Mutating a minibinder against an ASCH domain-containing protein

A tyrosine stands out at this site on the target, an ASCH domain-containing protein from Alphaproteobacteria. It offers a broad aromatic ring near a run of positively charged arginines. The binder is a helical minibinder of 79 residues.

Target sequence: MNGMASGETQRAVAARDAEKALLVSIHSHYARLILSGEKRVELRRRFDSEAAGSRMLIYATSPTAAVVGHVVIDNVECLSTDEIWRLYGKDAAISAEDFRSYFAGVEDGCAVLLSNPKTYKEPVPLQDLRSTHGLTAPQSYIFLRDAHRELIAHEQD

Starting binder: NEREEAERAFLAALKEVKEKNPALAEISPEMLQDFVDSLSPGEQAEVKRFAGDEAKLRELAERLMEEHPDYWISIIAKQ

Here is the predicted structure of the unmutated complex.
């Protein structure tokens, strides 16, 4: 029991450090901007700050319906919407009108800071997510687990 | 404001979809509100664009709920 607990703890820490990843649903328009490097901040009303440091696999929603690439989450900053606009508005690739509409009636939001975009040559379609990886499209995001290591390693090289 | 009105119409569409699907019977109004609160900017823009078209909002709600069955199961488990 003690040896198994120690072994699992060490494996879990190593797996988290080496394979920590999220699968995130993003509208196809914004997914293209993220992967081109033009959009360096993703905006959400809610986002888990534990995602900082993770690889973010981008599921571009319908009609694309595929994992099209990944980025690294450098940090998650949950701030007032006024501060988010001031600090990150230029990097969010969103008009002032759309920003105000998205955050209307909301005092705080989250800025997800992104780097190292990689566009896949071979997107992973939703059918393959379901049949090969036992996943479905996330409503917002999900943390990936060891069972998804092949998906996480997709086009790493 | 227009965002809140559009999202209220979308919430009504989600309720209709939920009521027609026995597998979703345990989804609470709070869970539907959390779904709406978690929309991305792209999804919110679709909701706003379709806000005057009840049929399109229902189709969007059906698509989003059918694409995310594991999300709803995990939320129910958290109750």
């Amino acid at each position: 029991m003690n040896g198994m607990a120690s072994g699992e703890t060490q494996r879990a820490v190593a797996a988290r450090d080496a394979e920590k990843a999220l699968l995130v649903s993003i509208h196809s328009h914004y997914a293209r901007l993220i992967l081109s490097g033009e959009k360096r901040v993703e905006l959400r009303r809610r986002f888990d700050s534990e995602a900082a440091g993770s690889r973010m696999l981008i599921y571009a929603t319908s009609p694309t319906a595929a994992v099209v690439g990944h980025v690294v989450i450098d940090n998650v900053e949950c701030l007032s919407t006024d501060e988010i606009w001031r600090l990150y508005g230029k990097d969010a690739a969103i008009s002032a009108e759309d920003f105000r509409s998205y955050f209307a009636g909301v005092e705080d939001g989250c800025a997800v800071l992104l780097s190292n975009p990689k566009t896949y040559k071979e997107p992973v379609p939703l059918q393959d997510l379901r049949s090969t990886h036992g996943l479905t499209a996330p409503q917002s995001y999900i943390f990936l687990r060891d069972a998804h290591r092949e998906l996480i390693a997709h086009e790493q090289d | 404001n227009e965002r809140e009105e559009a999202e209220r119409a979308f919430l009504a569409a989600l309720k209709e979809v939920k009521e027609k699907n026995p597998a979703l019977a345990e989804i609470s109004p709070e869970m539907l509100q959390d779904f709406v609160d978690s929309l991305s900017p792209g999804e919110q823009a679709e909701v706003k664009r379709f806000a005057g078209d009840e049929a399109k909002l229902r189709e969007l709600a059906e698509r989003l709920m059918e694409e995310h069955p594991d999300y709803w199961i995990s939320i129910i488990a958290k109750q």

All structures and binding changes here are computed predictions, not laboratory measurements.

In the starting model, binder R3, L39, P41 and Q44 gather around that tyrosine, target Y102. Binder E7, D34 and D37 pair with target R45 or R46, and the binder's fourth helix lies against the target loop from T136 to Q139. Every mutation is in the binder. Each variant is made from the running best, initially the starting design, and compared with it.

1. Do E43D, K48Y and Y71S make this binder stickier to the target? Result: No, it is predicted to be far less sticky. Beforehand, binder E43 and K48 in helix 3 only graze target Q139 and S101, respectively, while Y71 in helix 4 rests against Q139. The variant has no reliable placement on the target. Serine lacks the ring that covers Q139, which may matter, but the three mutations cannot be judged separately.

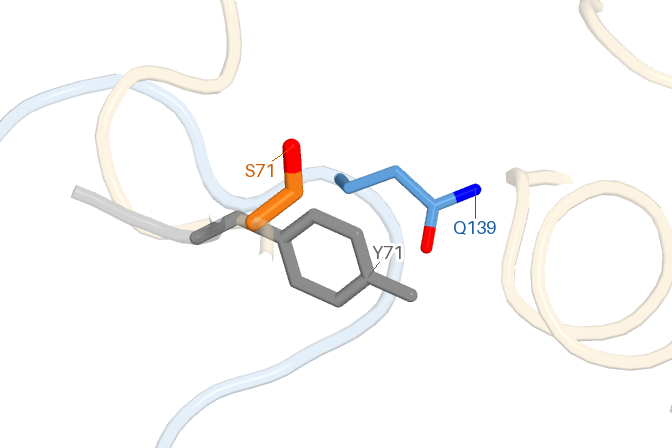
Y71S near target Q139, with the variant overlaid on the earlier pose, the old side chain in gray, the new one in orange and the target in blue. Throughout, dashed lines are the polar contacts of just the one model drawn; the discussion ignores those that don't recur across predictions.

2. If we swap in P41W, E67H and Y71E, does the binder hold on any differently? Result: Yes, it is predicted to lose much of its hold. Binder P41 in helix 3 normally nestles against target L43 and Y102, and E67 in helix 4 hydrogen-bonds to target S62. The variant puts a bulky ring at 41, removes the charge at 67 and replaces the ring against target Q139 with an acid. Any of these could explain why its position becomes uncertain.

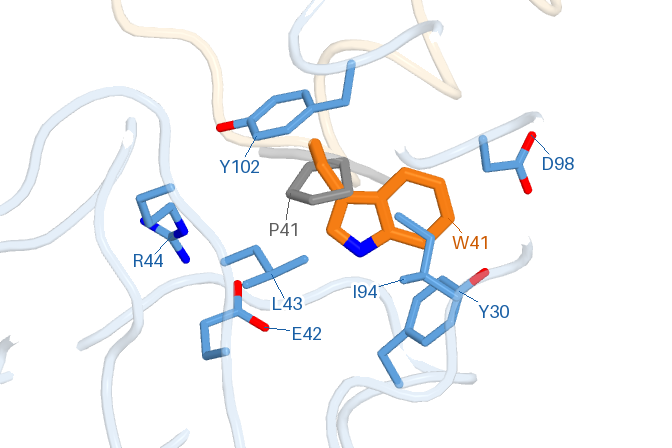
P41W among target Y30, L43, R44, I94 and Y102.

3. Will the target be bound less tightly after P41I alone? Result: Yes, less tightly, according to the prediction. Proline fits against target L43 and Y102, whereas isoleucine yields no dependable arrangement. Both are nonpolar, so hydrophobicity seems insufficient here. Proline's compact ring and its suitability for the start of a helix may both count.

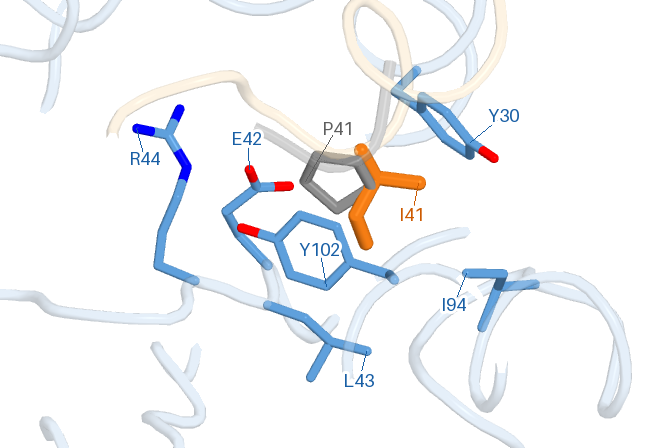
P41I with target Y30, L43, I94 and Y102.

4. How would binding shift if the binder took on R3M? Result: It is expected to weaken. R3 in helix 1 lies along target S101, Y102 and A104 and hydrogen-bonds to the A104 backbone, though it also sits near the positive target R45. Methionine removes that repulsion, yet the binder no longer settles clearly. Arginine's reach and hydrogen bonding probably outweigh the cost of its charge.

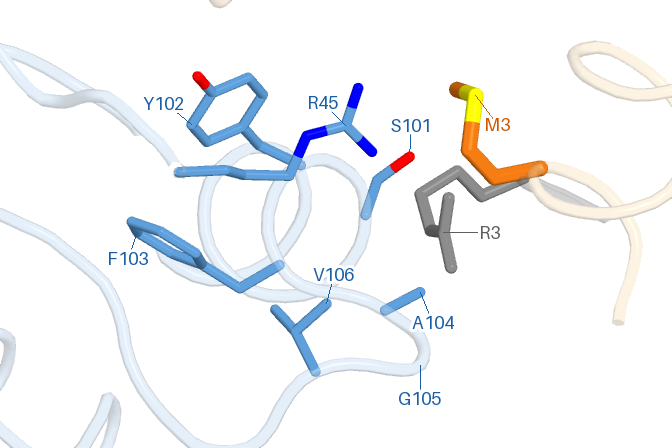
R3M beside target R45, S101, Y102 and A104.

5. Does the R63K variant bind less or more avidly than the running best? Result: About equally avidly in the model, so it is not kept. Neither arginine nor lysine at this helix 4 position has a lasting contact with the target, and the charge is preserved. Elsewhere, binder D37 gains packing against target R46, while the backbone of binder E67 loses its hydrogen bond to target T136.

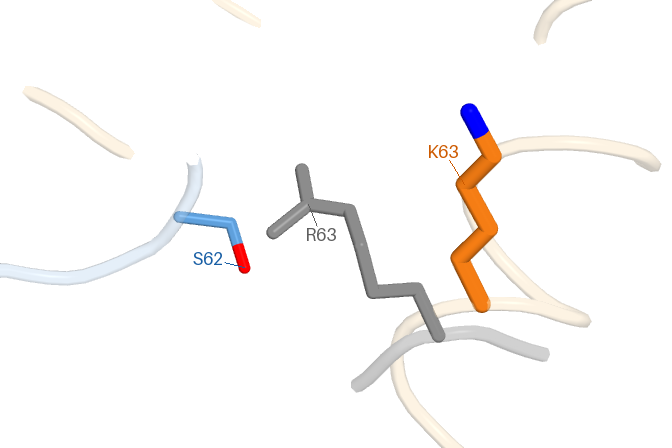
R63K and target S62.

6. Does Q44L make the binder stickier? Result: No, it is computed to be less sticky. Binder Q44 in helix 3 leans on target Y102, and with leucine no trustworthy complex emerges. Leucine can pack well against aromatic rings, but this spot may prefer glutamine's longer reach and polar tip.

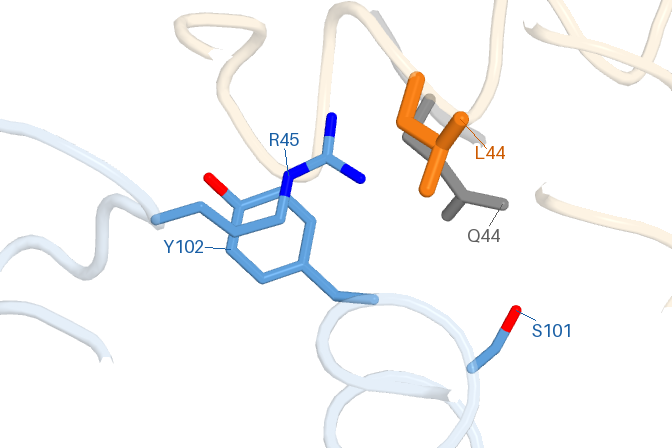
Q44L near target R45, S101 and Y102.

7. With D37R, L39P and Y71N swapped in, does the binder hold on any differently? Result: Yes, its predicted hold is far weaker. Binder D37 in helix 2 forms a salt bridge with target R46, the backbone of loop residue L39 hydrogen-bonds to target Y102, and Y71 covers target Q139. The variant cannot be placed with confidence. Arginine could repel R46, proline could distort the loop and asparagine offers less packing surface, but their shares of the loss are unknown.

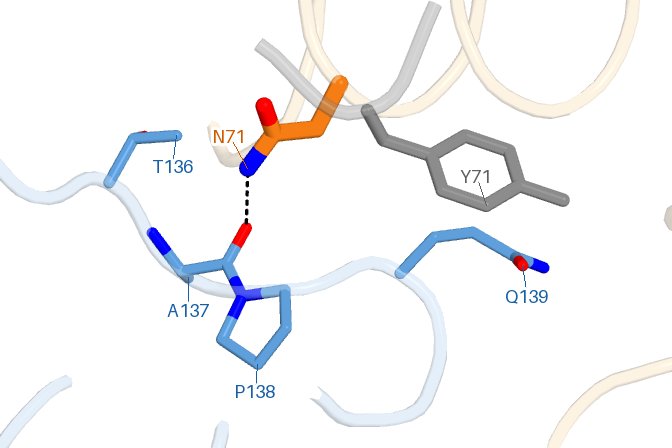
Y71N beside target T136, A137, P138 and Q139.

8. Will the target be bound less tightly after S40P? Result: Yes, modelled binding is looser. Binder S40, in the loop before helix 3, sits against target R44, and proline leaves the binding geometry unresolved. A rigid ring directly before binder P41 may strain a turn that suits a small, polar serine.

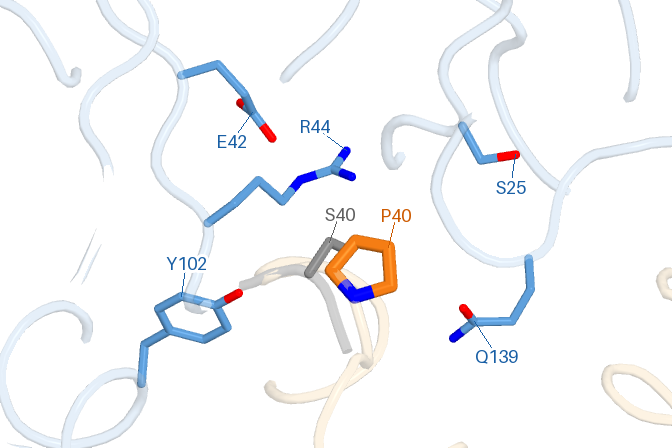
S40P among target S25, E42, R44, Y102 and Q139.

9. How would binding shift with P69A? Result: It is predicted to strengthen, and this variant becomes the running best. Binder P69 in helix 4 touches target T136, whereas alanine has no regular partner. Binder E67 gains a hydrogen bond to target Y59, while binder H68 loses one to the backbone of target Q139. The benefit therefore looks indirect: alanine favors helices and may let this one present its other side chains better.

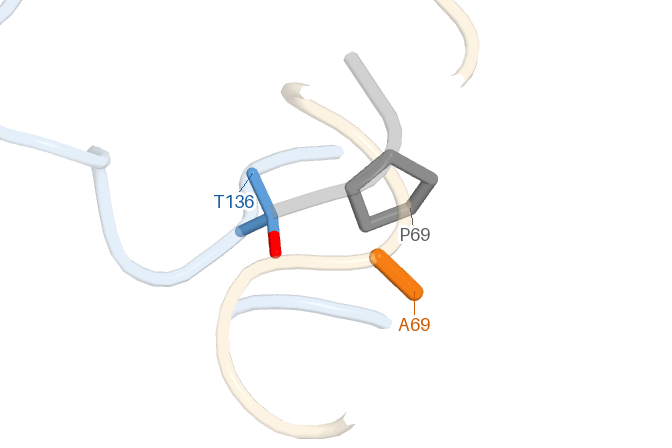
P69A next to target T136.

10. Does the variant with S40M, E67S and D70N bind less or more avidly than the running best? Result: Far less avidly, by prediction. In the running best, binder S40 meets target R44, E67 hydrogen-bonds to target Y59 and S62, and D70 rests on target T136. No clear binding mode survives. Serine is probably too short to stand in for E67, though added bulk at 40 or lost charge at 70 could also contribute.

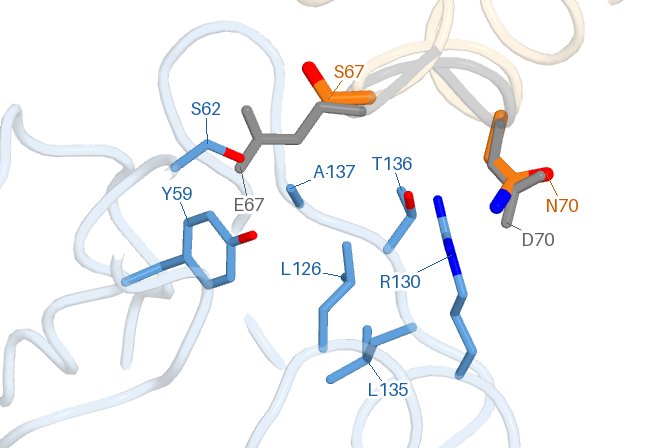
E67S and D70N overlaid on the earlier pose, with target Y59, S62, R130 and T136.

11. Do E7D, G42L and R63H make the binder stickier? Result: No, it is modelled as much less sticky. Binder E7 in helix 1 forms a salt bridge with target R45, G42 in helix 3 skims target H27 and Y30, and R63 just reaches target S62. Where the variant sits is unclear. The shorter aspartate may stretch the salt bridge and leucine may crowd the target's rings, but none of these mutations is tested alone.

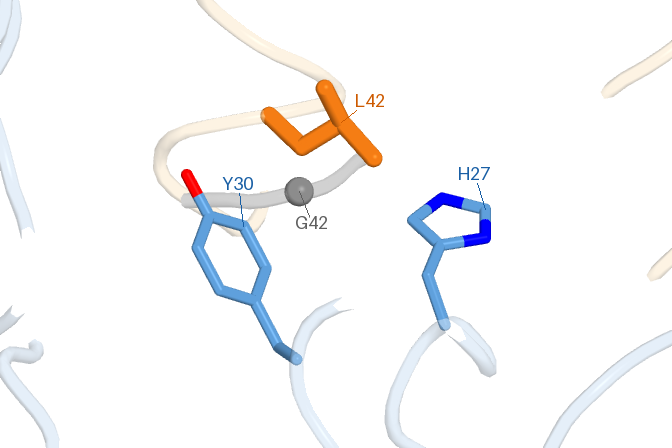
G42L near target H27 and Y30.

12. If we swap in R3L, L39V and S40T, does the hold change? Result: Yes, the predicted hold drops sharply. The original residues engage target A104, Y102 and R44, and their replacements give no convincing fit. Leucine, like methionine earlier, lacks arginine's hydrogen-bonding tip. Valine and threonine both branch close to the backbone and may hinder the loop, so the cause could lie in either region.

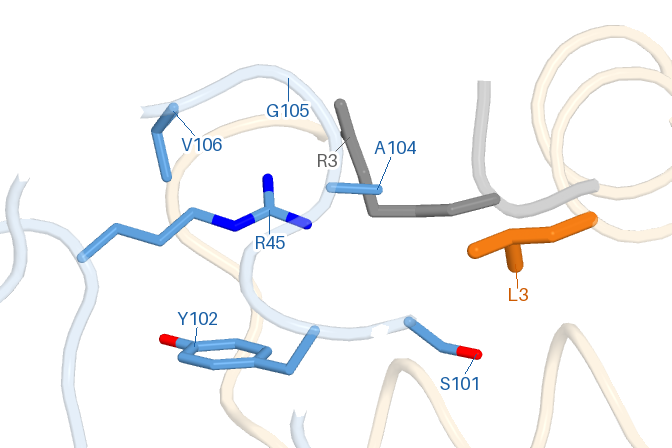
R3L beside target R45, S101, Y102 and A104.

13. Will the target be bound less tightly after H68T? Result: Yes, far less tightly in the prediction. Binder H68 in helix 4 lies along target A137, P138 and Q139 and hydrogen-bonds to the backbone of A137 and P138. With threonine the complex is poorly defined. Its short side chain probably cannot match a ring that supplies both a flat surface and polar nitrogens.

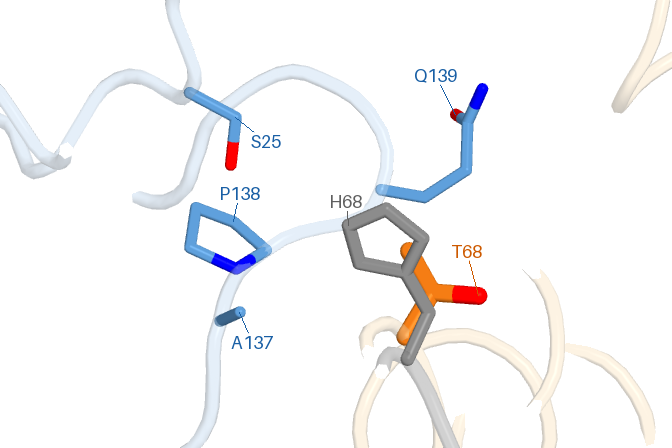
H68T overlaid on the earlier pose, with target S25, A137, P138 and Q139.

14. How would binding shift if the binder took on S38G? Result: It is expected to weaken greatly. In the running best, S38 at the end of helix 2 hydrogen-bonds to target R46. The glycine variant finds no definite seat on the target. Losing the hydroxyl removes a partner for R46, and glycine's flexibility may also fray the helix.

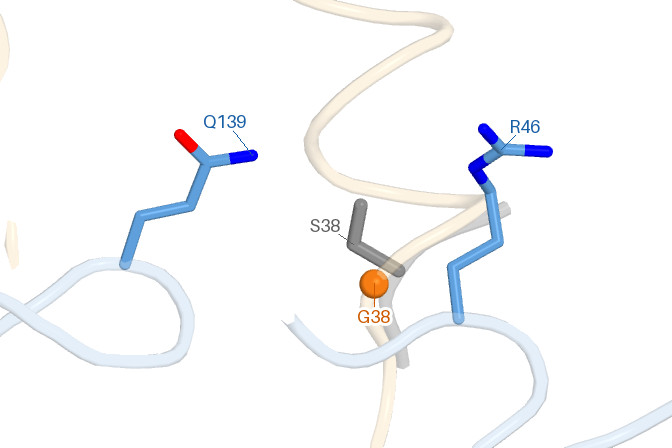
S38G with target R46 and Q139.

15. Does the E67T variant bind less or more avidly than the running best? Result: Less avidly, as computed. Binder E67 hydrogen-bonds to target Y59 and S62 and presses against Y59 and A137. Threonine makes only a hydrogen bond from its backbone to target T136, and binder Y71 also slips off target Q139. Glutamate's length and carboxylate seem necessary to reach the target's hydroxyl groups.

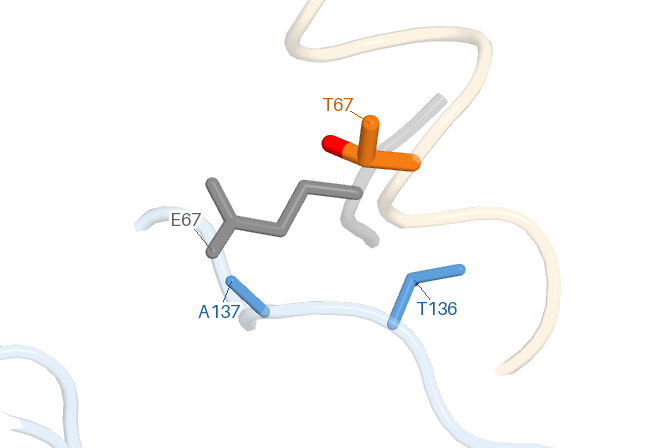
E67T near target T136 and A137, with the old binder overlaid on the new pose.

16. Does K48I make the binder stickier? Result: No, it is predicted to be less sticky. Lysine and isoleucine both only brush target S101. Elsewhere, binder Q44 gains hydrogen bonds to the backbone of target S101 and Y102, and binder R3 gains packing against target R45. Binder H68, however, loses its bond to the target P138 backbone and its packing against Q139. Those losses may outweigh the gains, but the contacts do not clearly explain the result.

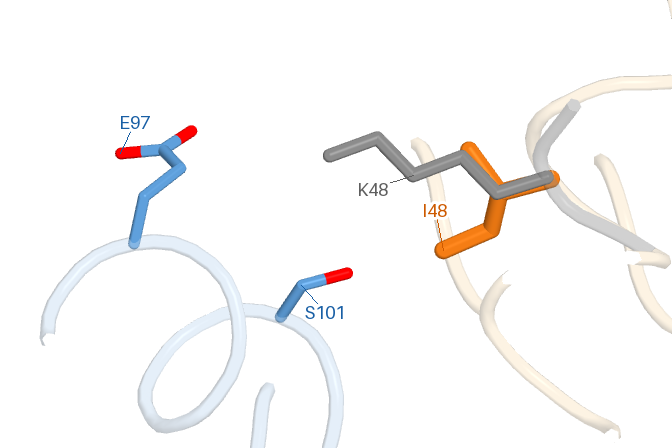
K48I near target E97 and S101.

17. If we swap in P41K, does the binder hold on any differently? Result: Yes, its modelled hold is far poorer. Proline's fit against target L43 and Y102 gives way to an uncertain placement. Lysine brings a long, charged chain to a largely nonpolar patch near the positive target R44. Together with the isoleucine and tryptophan variants, this suggests a spot suited to a compact ring.

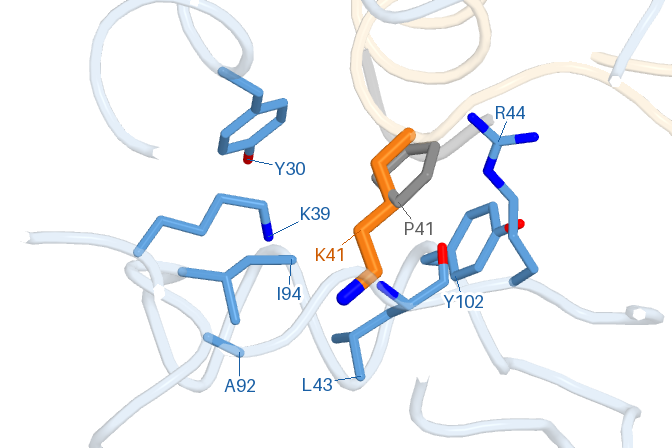
P41K overlaid on the earlier pose, among target Y30, L43, R44, I94 and Y102.

18. Will the target be bound less tightly after L32F, D34E and Y71H? Result: No, it is predicted to be bound far more tightly, and this variant becomes the running best. In helix 2, neither L32 nor F32 keeps contact with the target, and E34 retains the salt bridge of D34 to target R46. Where Y71 meets only target Q139, H71 lies along the whole stretch from T136 to Q139 and hydrogen-bonds to T136. The backbone of binder E66 gains a hydrogen bond to target R130, and binder R3 and E67 gain packing against target R45 and T61, respectively, while binder H68 leaves Q139. Histidine's smaller, polar ring plausibly suits this loop, but the gain belongs to the three mutations together.

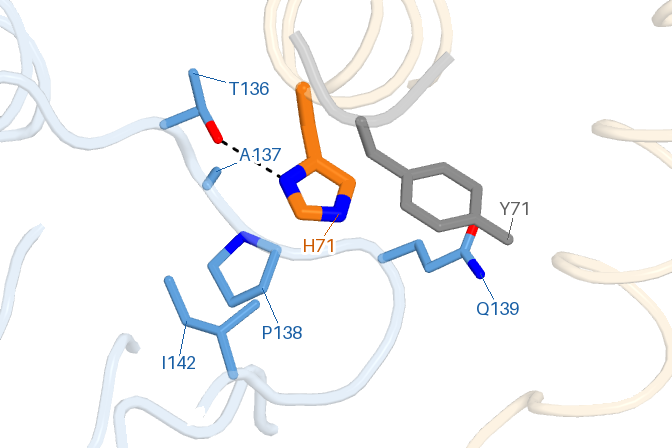
Y71H with target T136, A137, P138, Q139 and I142.

The best design overall carries L32F, D34E, P69A and Y71H. It is predicted to bind far better than the starting design, and its interface is modelled with confidence.

Final binder: NEREEAERAFLAALKEVKEKNPALAEISPEMFQEFVDSLSPGEQAEVKRFAGDEAKLRELAERLMEEHADHWISIIAKQ

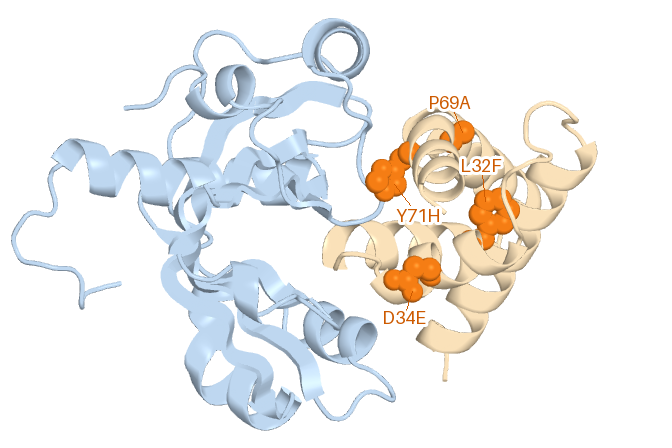
The final complex, with the target in pale blue, the binder in pale orange and the side chains that differ from the start as orange spheres.

What does this target want from a binder? Around target Y102, the predictions favor an arginine at binder position 3 to reach the target A104 backbone, a compact proline at 41 and a glutamine at 44. They also favor serines at 38 and 40, where helix 2 turns toward helix 3, and a lysine at 48, which hydrogen-bonds to target S101 in the final model. The best design answers target R45 and R46 with glutamates at 7 and 34, although neither position is tested alone.

Along helix 4, the predictions favor a glutamate at 67 for target Y59 and S62, a histidine at 68 for the target A137 backbone, and alanine over proline at 69. Histidine at 71 is favored in the company of F32 and E34. In the final model, binder D70 also forms a salt bridge with target R130, and binder F35 and W72 engage target Q139.

The predictions argue against shortening the polar side chains at 67 and 68, enlarging residue 41, and placing glycine at 38 or proline at 40. They also disfavor the nonpolar replacements tried at 3, 44 and 48, which suggests that this site rewards well-placed polar groups more than added hydrophobic surface.